# Mutating a minibinder against the IS66 accessory protein TnpB

The starting design was a 73-residue minibinder with no reliably predicted position on its target, the IS66 family insertion sequence element accessory protein TnpB from Planctomycetaceae. All structures and effects of mutations here were inferred by computation, and none was measured.

Target sequence: MIGLSRAMRVFVCTVPTDMRRSFDGLFGMAEQLMKQDPLSGHLFVFRNRNRDRLKLMYWDKDGMAIWYKCRAKGGFQLTTDLHPSDEKQKSAEITIDELSLLLGGIDSLR

Starting binder: MSLYEKLKKEYKKREYKNKKGEIITVEVEPDSVTIEVEHEGVIERVKYQLPDNEEARDALLEKVVEEVKKKLN

In silico complex, binder last:
């Protein structure tokens, strides 16, 4: 289960993501597209084109973990949808509070 | 028998249903372990990469065992 801390930063990939991607694929997106360190201890958020599926990837001290959720209705709405980025901005930082709202304010992820 | 082999034998890829009506699946693979919960068309899944270091691997698997027990009630 994901352990959220106040020191953890959250980065959202603004490029729609194929949910068939697993560890190596998402690692590459975080590193190559988002220009972030996948081993940093921060949380990386990926959403599909239809916005009904979400993957969260993070490194804990023991290895990579990927959390996935498919939502039956309502989808996953991100504040980054309000400010379309240019090609240079393939990631955006959101707060832990924004992430909590995105996930429905749920504690089941911990 | 290692913790990995016990877990794999105990939770062969099959469905378990808890008291809440949630369907729990545990999938044990050579390099990962996945816990899936399905309820009323909503799917939540966590996939843990298994580390190469045996001590770290066992610690993660103990965490996975506890998580599965909680979900099965």
């Amino acid at each position: 289960m994901i352990g959220l801390s106040r020191a953890m930063r959250v980065f959202v990939c603004t490029v729609p993501t194929d949910m068939r991607r697993s560890f190596d694929g998402l690692f590459g997106m975080a590193e190559q597209l988002m220009k972030q360190d996948p081993l940093s201890g921060h949380l990386f958020v990926f959403r599909n084109r239809n916005r009904d599926r979400l993957k969260l990837m993070y490194w804990d001290k023991d290895g990579m973990a990927i959390w996935y959720k498919c939502r039956a209705k309502g989808g996953f709405q991100l504040t980054t949808d309000l400010h379309p980025s240019d090609e240079k901005q393939k990631s955006a930082e959101i707060t832990i509070d924004e992430l909590s709202l995105l996930l429905g304010g749920i504690d089941s992820l911990r | 028998m290692s913790l990995y082999e016990k877990l794999k034998k105990e939770y062969k890829k099959r469905e378990y249903k808890n008291k809440k009506g949630e369907i729990i699946t545990v999938e044990v693979e050579p390099d990962s372990v996945t816990i899936e919960v399905e309820h009323e068309g909503v799917i939540e899944r966590v996939k843990y990469q298994l580390p190469d270091n045996e001590e770290a691997r066992d610690a993660l698997l103990e965490k996975v065992v506890e998580e599965v027990k909680k979900k099965l009630n």

Each trial mutated the current lead, initially this starting binder, and was compared with it.

## Trial 1: Val42Ile + Gln49Glu + Ala56Phe

In the Val42Ile + Gln49Glu + Ala56Phe variant, predicted recognition of the target was poorer. The binder gained bulk and a negative charge on its fourth strand, plus an aromatic ring on its second helix. It still had no dependable pose, so contacts could not explain the decline.

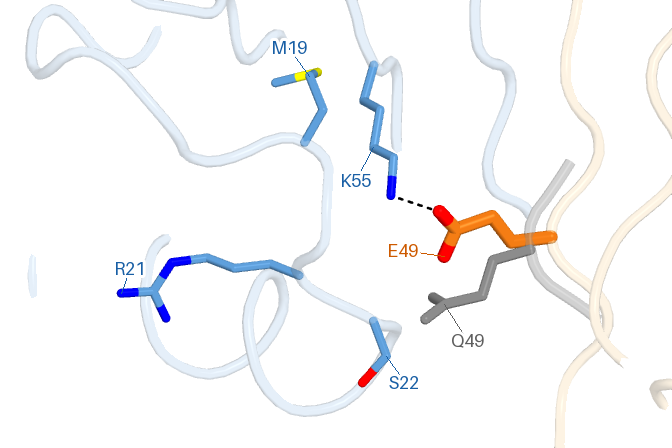
Gln49Glu near target Met19, Arg21, Ser22 and Lys55, with the old binder overlaid on the new pose (old side chain gray, new orange, target residues blue). Dashes in these pictures mark polar contacts in a single prediction; only those that persist from model to model count as bonds in the text.

## Trial 2: Glu44Asp

Basically, Glu44Asp pushed predicted binding downward. Aspartate kept the charge at this fourth-strand position but shortened its reach. That may have mattered, although neither version docked convincingly.

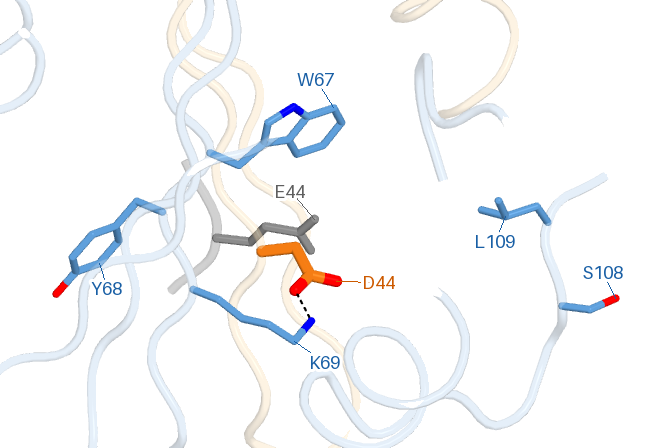
Glu44Asp with target Trp67, Tyr68 and Lys69.

## Trial 3: Ile43Tyr + Lys47Tyr + Pro51Arg

With Ile43Tyr + Lys47Tyr + Pro51Arg introduced, the modelled affinity fell. Aromatic rings went onto the fourth strand, and a flexible cation replaced a rigid proline in the following loop. Placement remained uncertain, and no single mutation could be blamed.

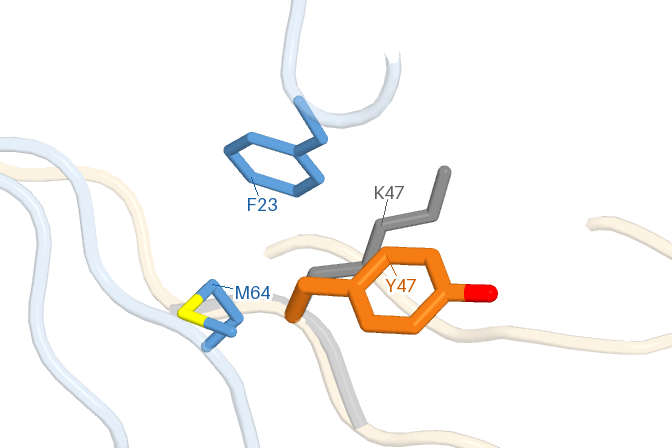
Lys47Tyr near target Phe23 and Met64, with the old binder overlaid on the new pose.

## Trial 4: Lys47Met + Gln49Val

Predicted affinity after Lys47Met + Gln49Val: essentially unchanged. Making these polar fourth-strand positions hydrophobic did not settle the binder onto the target, and the starting design remained the current lead.

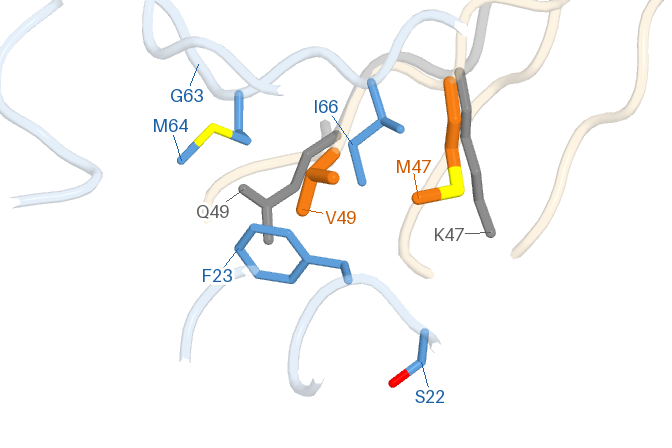
Lys47Met + Gln49Val with target Ser22, Phe23, Met64 and Ile66.

## Trial 5: Gln49Val

The Gln49Val mutation alone compromised computed affinity. Valine usually suits a strand, but it is short and its side chain cannot hydrogen bond. Comparison with trial 4 suggested that Lys47Met had offset its cost, a tentative reading since neither variant had a trustworthy pose.

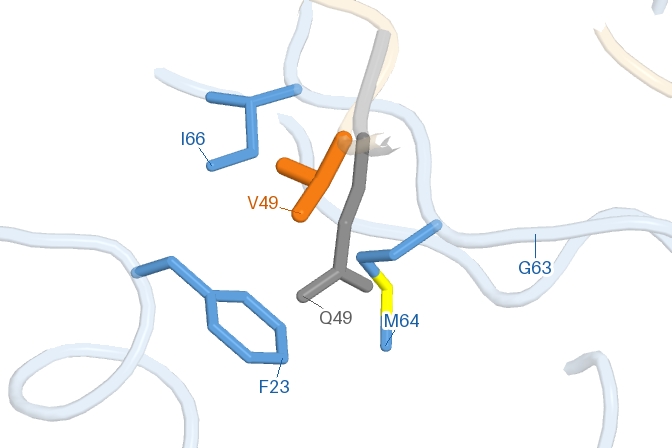
Gln49Val with target Phe23, Gly63, Met64 and Ile66.

## Trial 6: Gln49Asp + Ala56Ile

Binding after Gln49Asp + Ala56Ile was predicted to be weaker. As in trial 1, an acid at binder position 49 came with a larger hydrophobic residue in the second helix. Their effects could not be separated, and there were no reliable contacts to interpret.

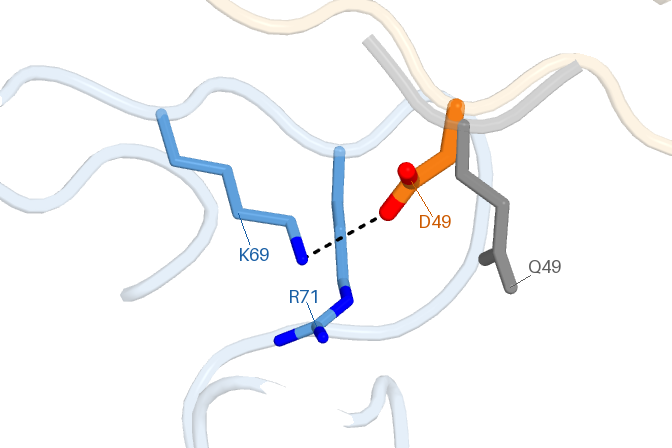
Gln49Asp near target Lys69 and Arg71, with the old binder overlaid on the new pose.

## Trial 7: Lys63Leu

In the Lys63Leu variant, modelled recognition of the target was poorer. Leucine suits a helix, but it removed a positive charge from the binder's second one. With docking still unresolved, the cause was unclear.

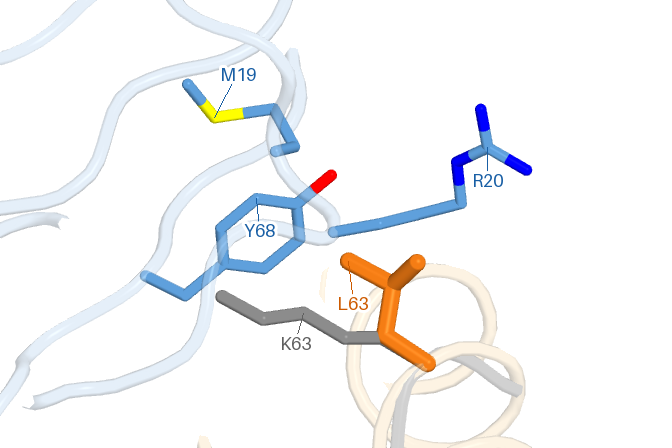
Lys63Leu near target Met19, Arg20 and Tyr68, with the old binder overlaid on the new pose.

## Trial 8: Gln49Arg

Basically, Gln49Arg pushed predicted binding sharply upward, and a well-defined pose appeared. The arginine formed a salt bridge with target Asp24 and lay against target Phe23 and Met64, while its backbone hydrogen bonded to that of Met64. Arginine plausibly suited the spot because its long hydrocarbon stem could cover nonpolar surface while its charged tip reached the acid.

In this pose, the binder's fourth strand paired with the target strand running from Met64 to Cys70, and binder Lys63 formed a salt bridge with target Asp60. This variant became the current lead.

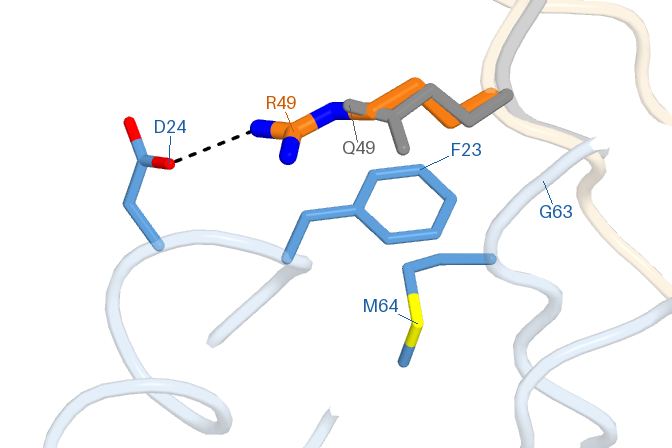
Gln49Arg with target Phe23, Asp24, Gly63 and Met64.

## Trial 9: Glu44Trp + Val46Ala + Ala59Pro

With Glu44Trp + Val46Ala + Ala59Pro introduced, the computed affinity fell steeply. Binder Glu44 had rested on target Trp67 and hydrogen bonded to it, whereas tryptophan lay against target Lys69 and Ser108 instead. Binder Ala46 contacted Trp67, which valine had only grazed. Proline, like alanine before it, hardly met target Asp62, but may have distorted the binder's second helix. That or the lost hydrogen bond could have explained the drop.

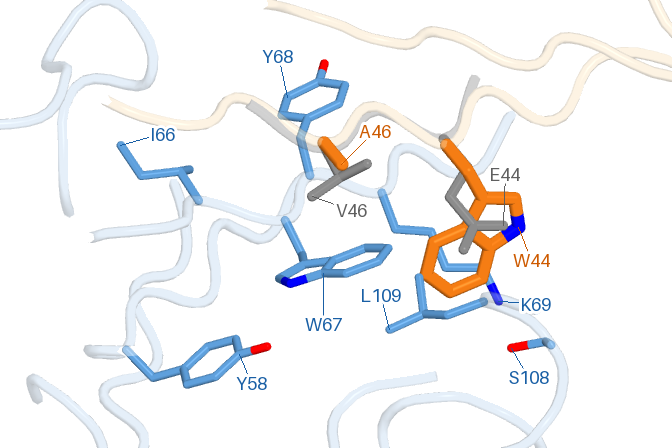
Glu44Trp + Val46Ala with target Tyr58, Ile66, Trp67, Lys69 and Ser108.

## Trial 10: Ser32Ala + Pro51Met + Lys63Ala

Modelled affinity after Ser32Ala + Pro51Met + Lys63Ala: reduced. Binder positions 32, in the third strand, and 51, in a loop, only brushed the target before and after. Alanine at 63 gave up the salt bridge to target Asp60, and binder Lys47 lost its hydrogen bond to target Ser22. The missing charge pair was a likely contributor, though it was not tested alone.

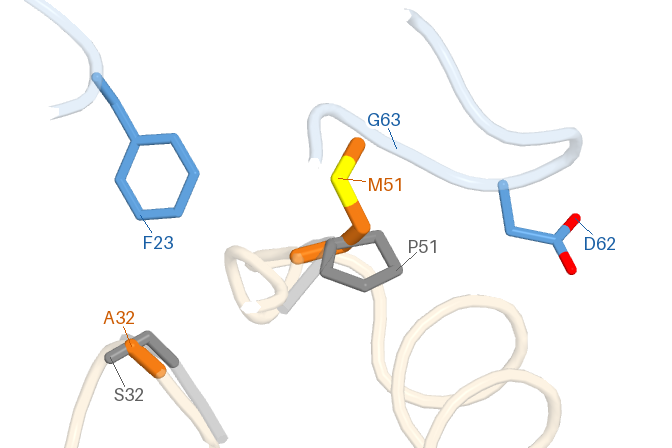
Ser32Ala + Pro51Met with target Phe23, Asp62 and Gly63.

## Trial 11: Tyr48His

The Tyr48His mutation severely compromised predicted affinity. On the pairing strand, tyrosine had sat against target Ala65. The smaller, more polar histidine instead contacted target Asp62 and hydrogen bonded to its backbone, and the whole binder shifted.

Binder Val42 picked up target Lys69, but the hydrogen bonds from binder Glu44 and Lys47 to target Trp67 and Ser22 disappeared, as did the contact between binder Arg49 and target Phe23. The tyrosine therefore seemed to hold the strand in position.

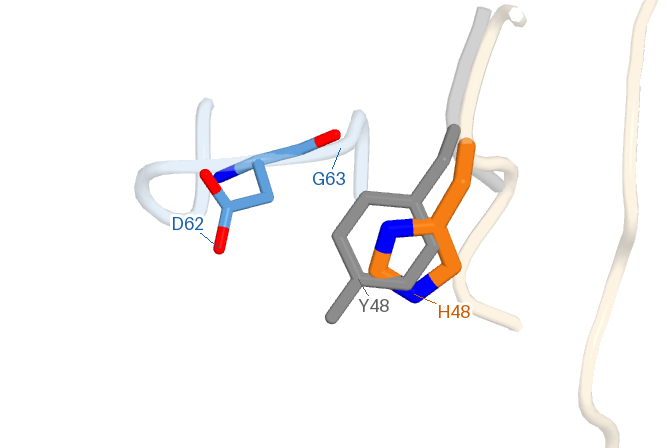
Tyr48His near target Asp62 and Gly63, with the old binder overlaid on the new pose.

## Trial 12: Glu44Ile + Arg49Ser

Binding after Glu44Ile + Arg49Ser was computed to be much weaker, and the binder no longer docked reliably. Isoleucine could not replace glutamate's hydrogen bond to target Trp67, and serine lacked the length and charge to pair with target Asp24. Since arginine had established the pose, its removal probably mattered, but both mutations may have contributed.

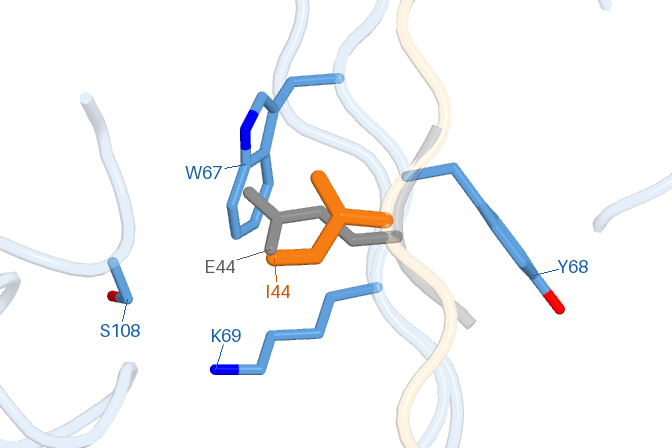
Glu44Ile with target Trp67, Tyr68, Lys69 and Ser108.

## Trial 13: Lys47Tyr

In the Lys47Tyr variant, predicted recognition of the target was intact, with no clear gain. Tyrosine kept lysine's contact with target Phe23 and its backbone pairing with target Ile66. It traded the hydrogen bond to target Ser22 for packing against target Lys55 and Ile66, while binder Glu44 gained contact with target Lys69. The exchange apparently balanced out, and the current lead stayed.

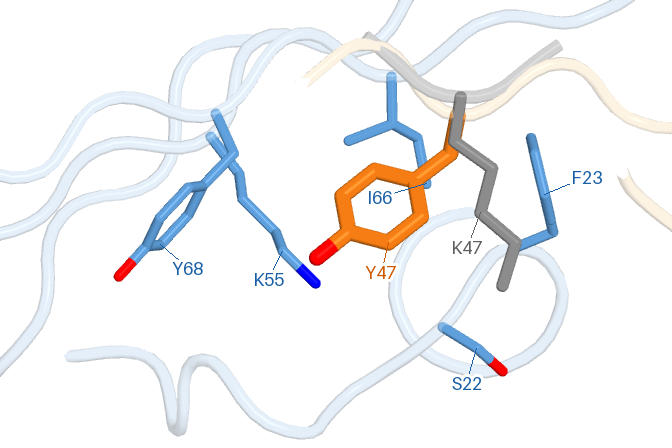
Lys47Tyr with target Ser22, Phe23, Lys55 and Ile66.

## Trial 14: Arg45Gln + Lys47Glu

Basically, Arg45Gln + Lys47Glu pushed modelled binding upward. Glutamine kept arginine's packing and backbone pairing with target Tyr68. Glutamate, like lysine, hydrogen bonded to target Ser22, lay on target Phe23 and paired with the backbone of target Ile66.

These unchanged contacts did not explain the gain. A less positive strand may have suited the nearby target Lys55, but that was only an inference. Both mutations entered the current lead.

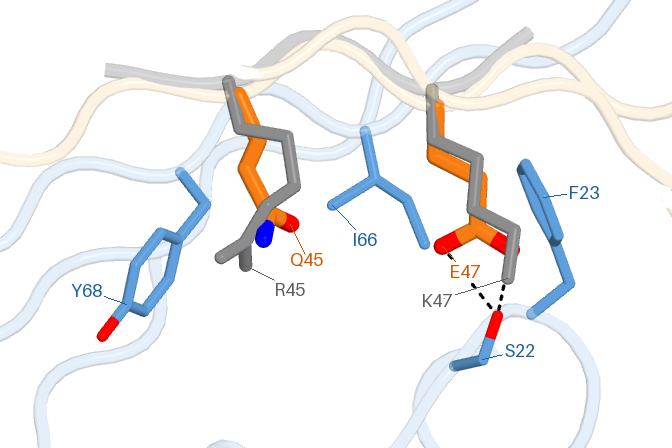
Arg45Gln + Lys47Glu with target Ser22, Phe23, Ile66 and Tyr68.

## Trial 15: Arg49Thr

With Arg49Thr introduced, the predicted affinity fell. Threonine kept the contact with target Phe23 and the backbone pairing with target Met64, and added packing and another hydrogen bond to Met64. Binder Pro51 and Ala56 also came to rest on target Asp62. However, the salt bridge to target Asp24 was gone, which suggested that it was worth more than these additions.

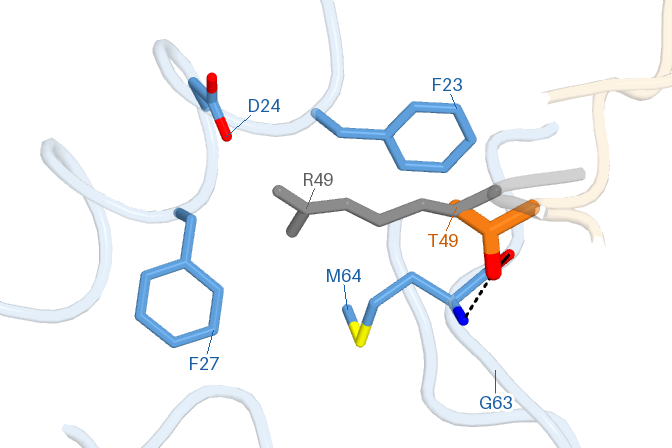
Arg49Thr with target Phe23, Asp24, Phe27 and Met64.

## Trial 16: Ile43Leu + Glu44Met + Lys63His

Computed affinity after Ile43Leu + Glu44Met + Lys63His: greatly reduced. Leucine kept the backbone bond to target Cys70 but lost isoleucine's contact with target Tyr68. Methionine lay on target Trp67 and Lys69 without glutamate's hydrogen bond. Histidine, usually uncharged, touched target Lys61 and offered target Asp60 a hydrogen bond in place of a salt bridge. The polar losses probably hurt, though their shares were unknown.

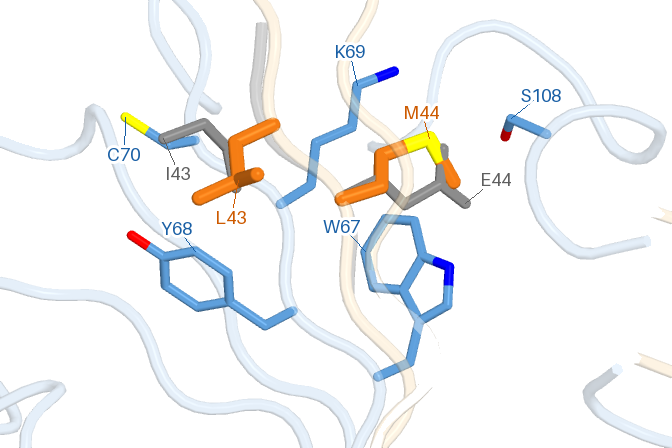
Ile43Leu + Glu44Met with target Trp67, Tyr68, Lys69 and Cys70.

## Trial 17: Val46Leu + Glu47Ile + Lys63Arg

The Val46Leu + Glu47Ile + Lys63Arg combination boosted predicted affinity. Leucine settled against target Trp67, which valine had only skimmed. Isoleucine gave up the hydrogen bond to target Ser22 but kept the backbone pairing and packed against both target Phe23 and Ile66. Arginine's broad charged tip bridged target Asp60 and Asp62, where lysine had engaged only Asp60.

Elsewhere, binder Val42 gained contact with target Lys69, and binder Ile43 lost target Tyr68. Closer hydrophobic packing and the extra charge pairing were both plausible reasons for the gain, and all three mutations were kept.

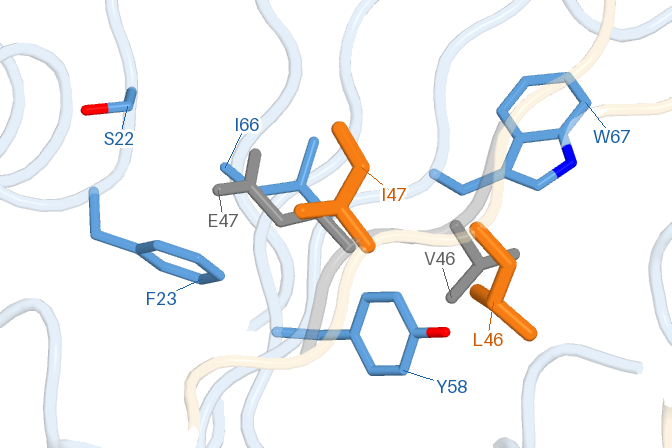
Val46Leu + Glu47Ile with target Ser22, Phe23, Tyr58, Ile66 and Trp67.

## The final design and what the target favors

The best design came from trial 17 and carried Arg45Gln + Val46Leu + Lys47Ile + Gln49Arg + Lys63Arg relative to the start. It had a confidently modelled interface and far better predicted binding than the starting binder.

Final binder: MSLYEKLKKEYKKREYKNKKGEIITVEVEPDSVTIEVEHEGVIEQLIYRLPDNEEARDALLERVVEEVKKKLN

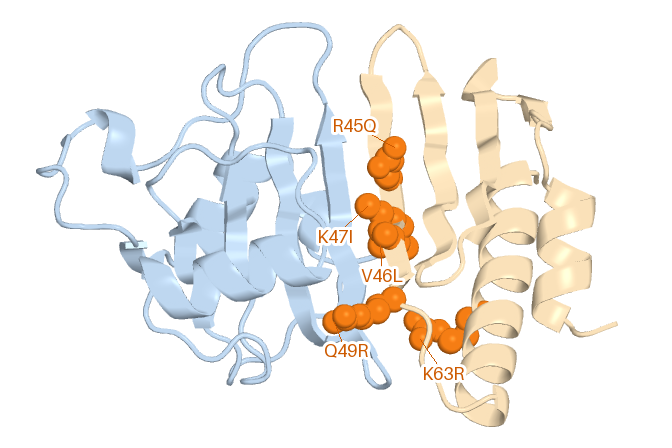
The final complex, with the target pale blue, the binder pale orange and side chains that differ from the start as orange spheres.

The predictions favored a binder strand, residues 42 to 49, laid alongside the target's strand. Backbone hydrogen bonds joined binder positions 43, 45, 47 and 49 to target Cys70, Tyr68, Ile66 and Met64, respectively.

The best-supported side chains were binder Arg49, lying on target Phe23 and reaching target Asp24, and binder Tyr48, covering target Ala65. The predictions also favored glutamate at 44 to hydrogen bond with target Trp67, and a long cation at 63 for target Asp60 and Asp62, though that evidence came largely from combined mutations. Leucine at 46 and isoleucine at 47 fitted the hydrophobic surface of target Trp67, Phe23 and Ile66. Position 47 also tolerated polar and aromatic residues, and glutamine served at 45 against target Tyr68.

The predictions argued against short or acidic residues at binder position 49, histidine at 48, shorter or hydrophobic replacements at 44, and loss of the positive charge at 63. Proline within the second helix was also suspect. Added contacts tended not to pay when they came at the cost of a salt bridge or the strand's position.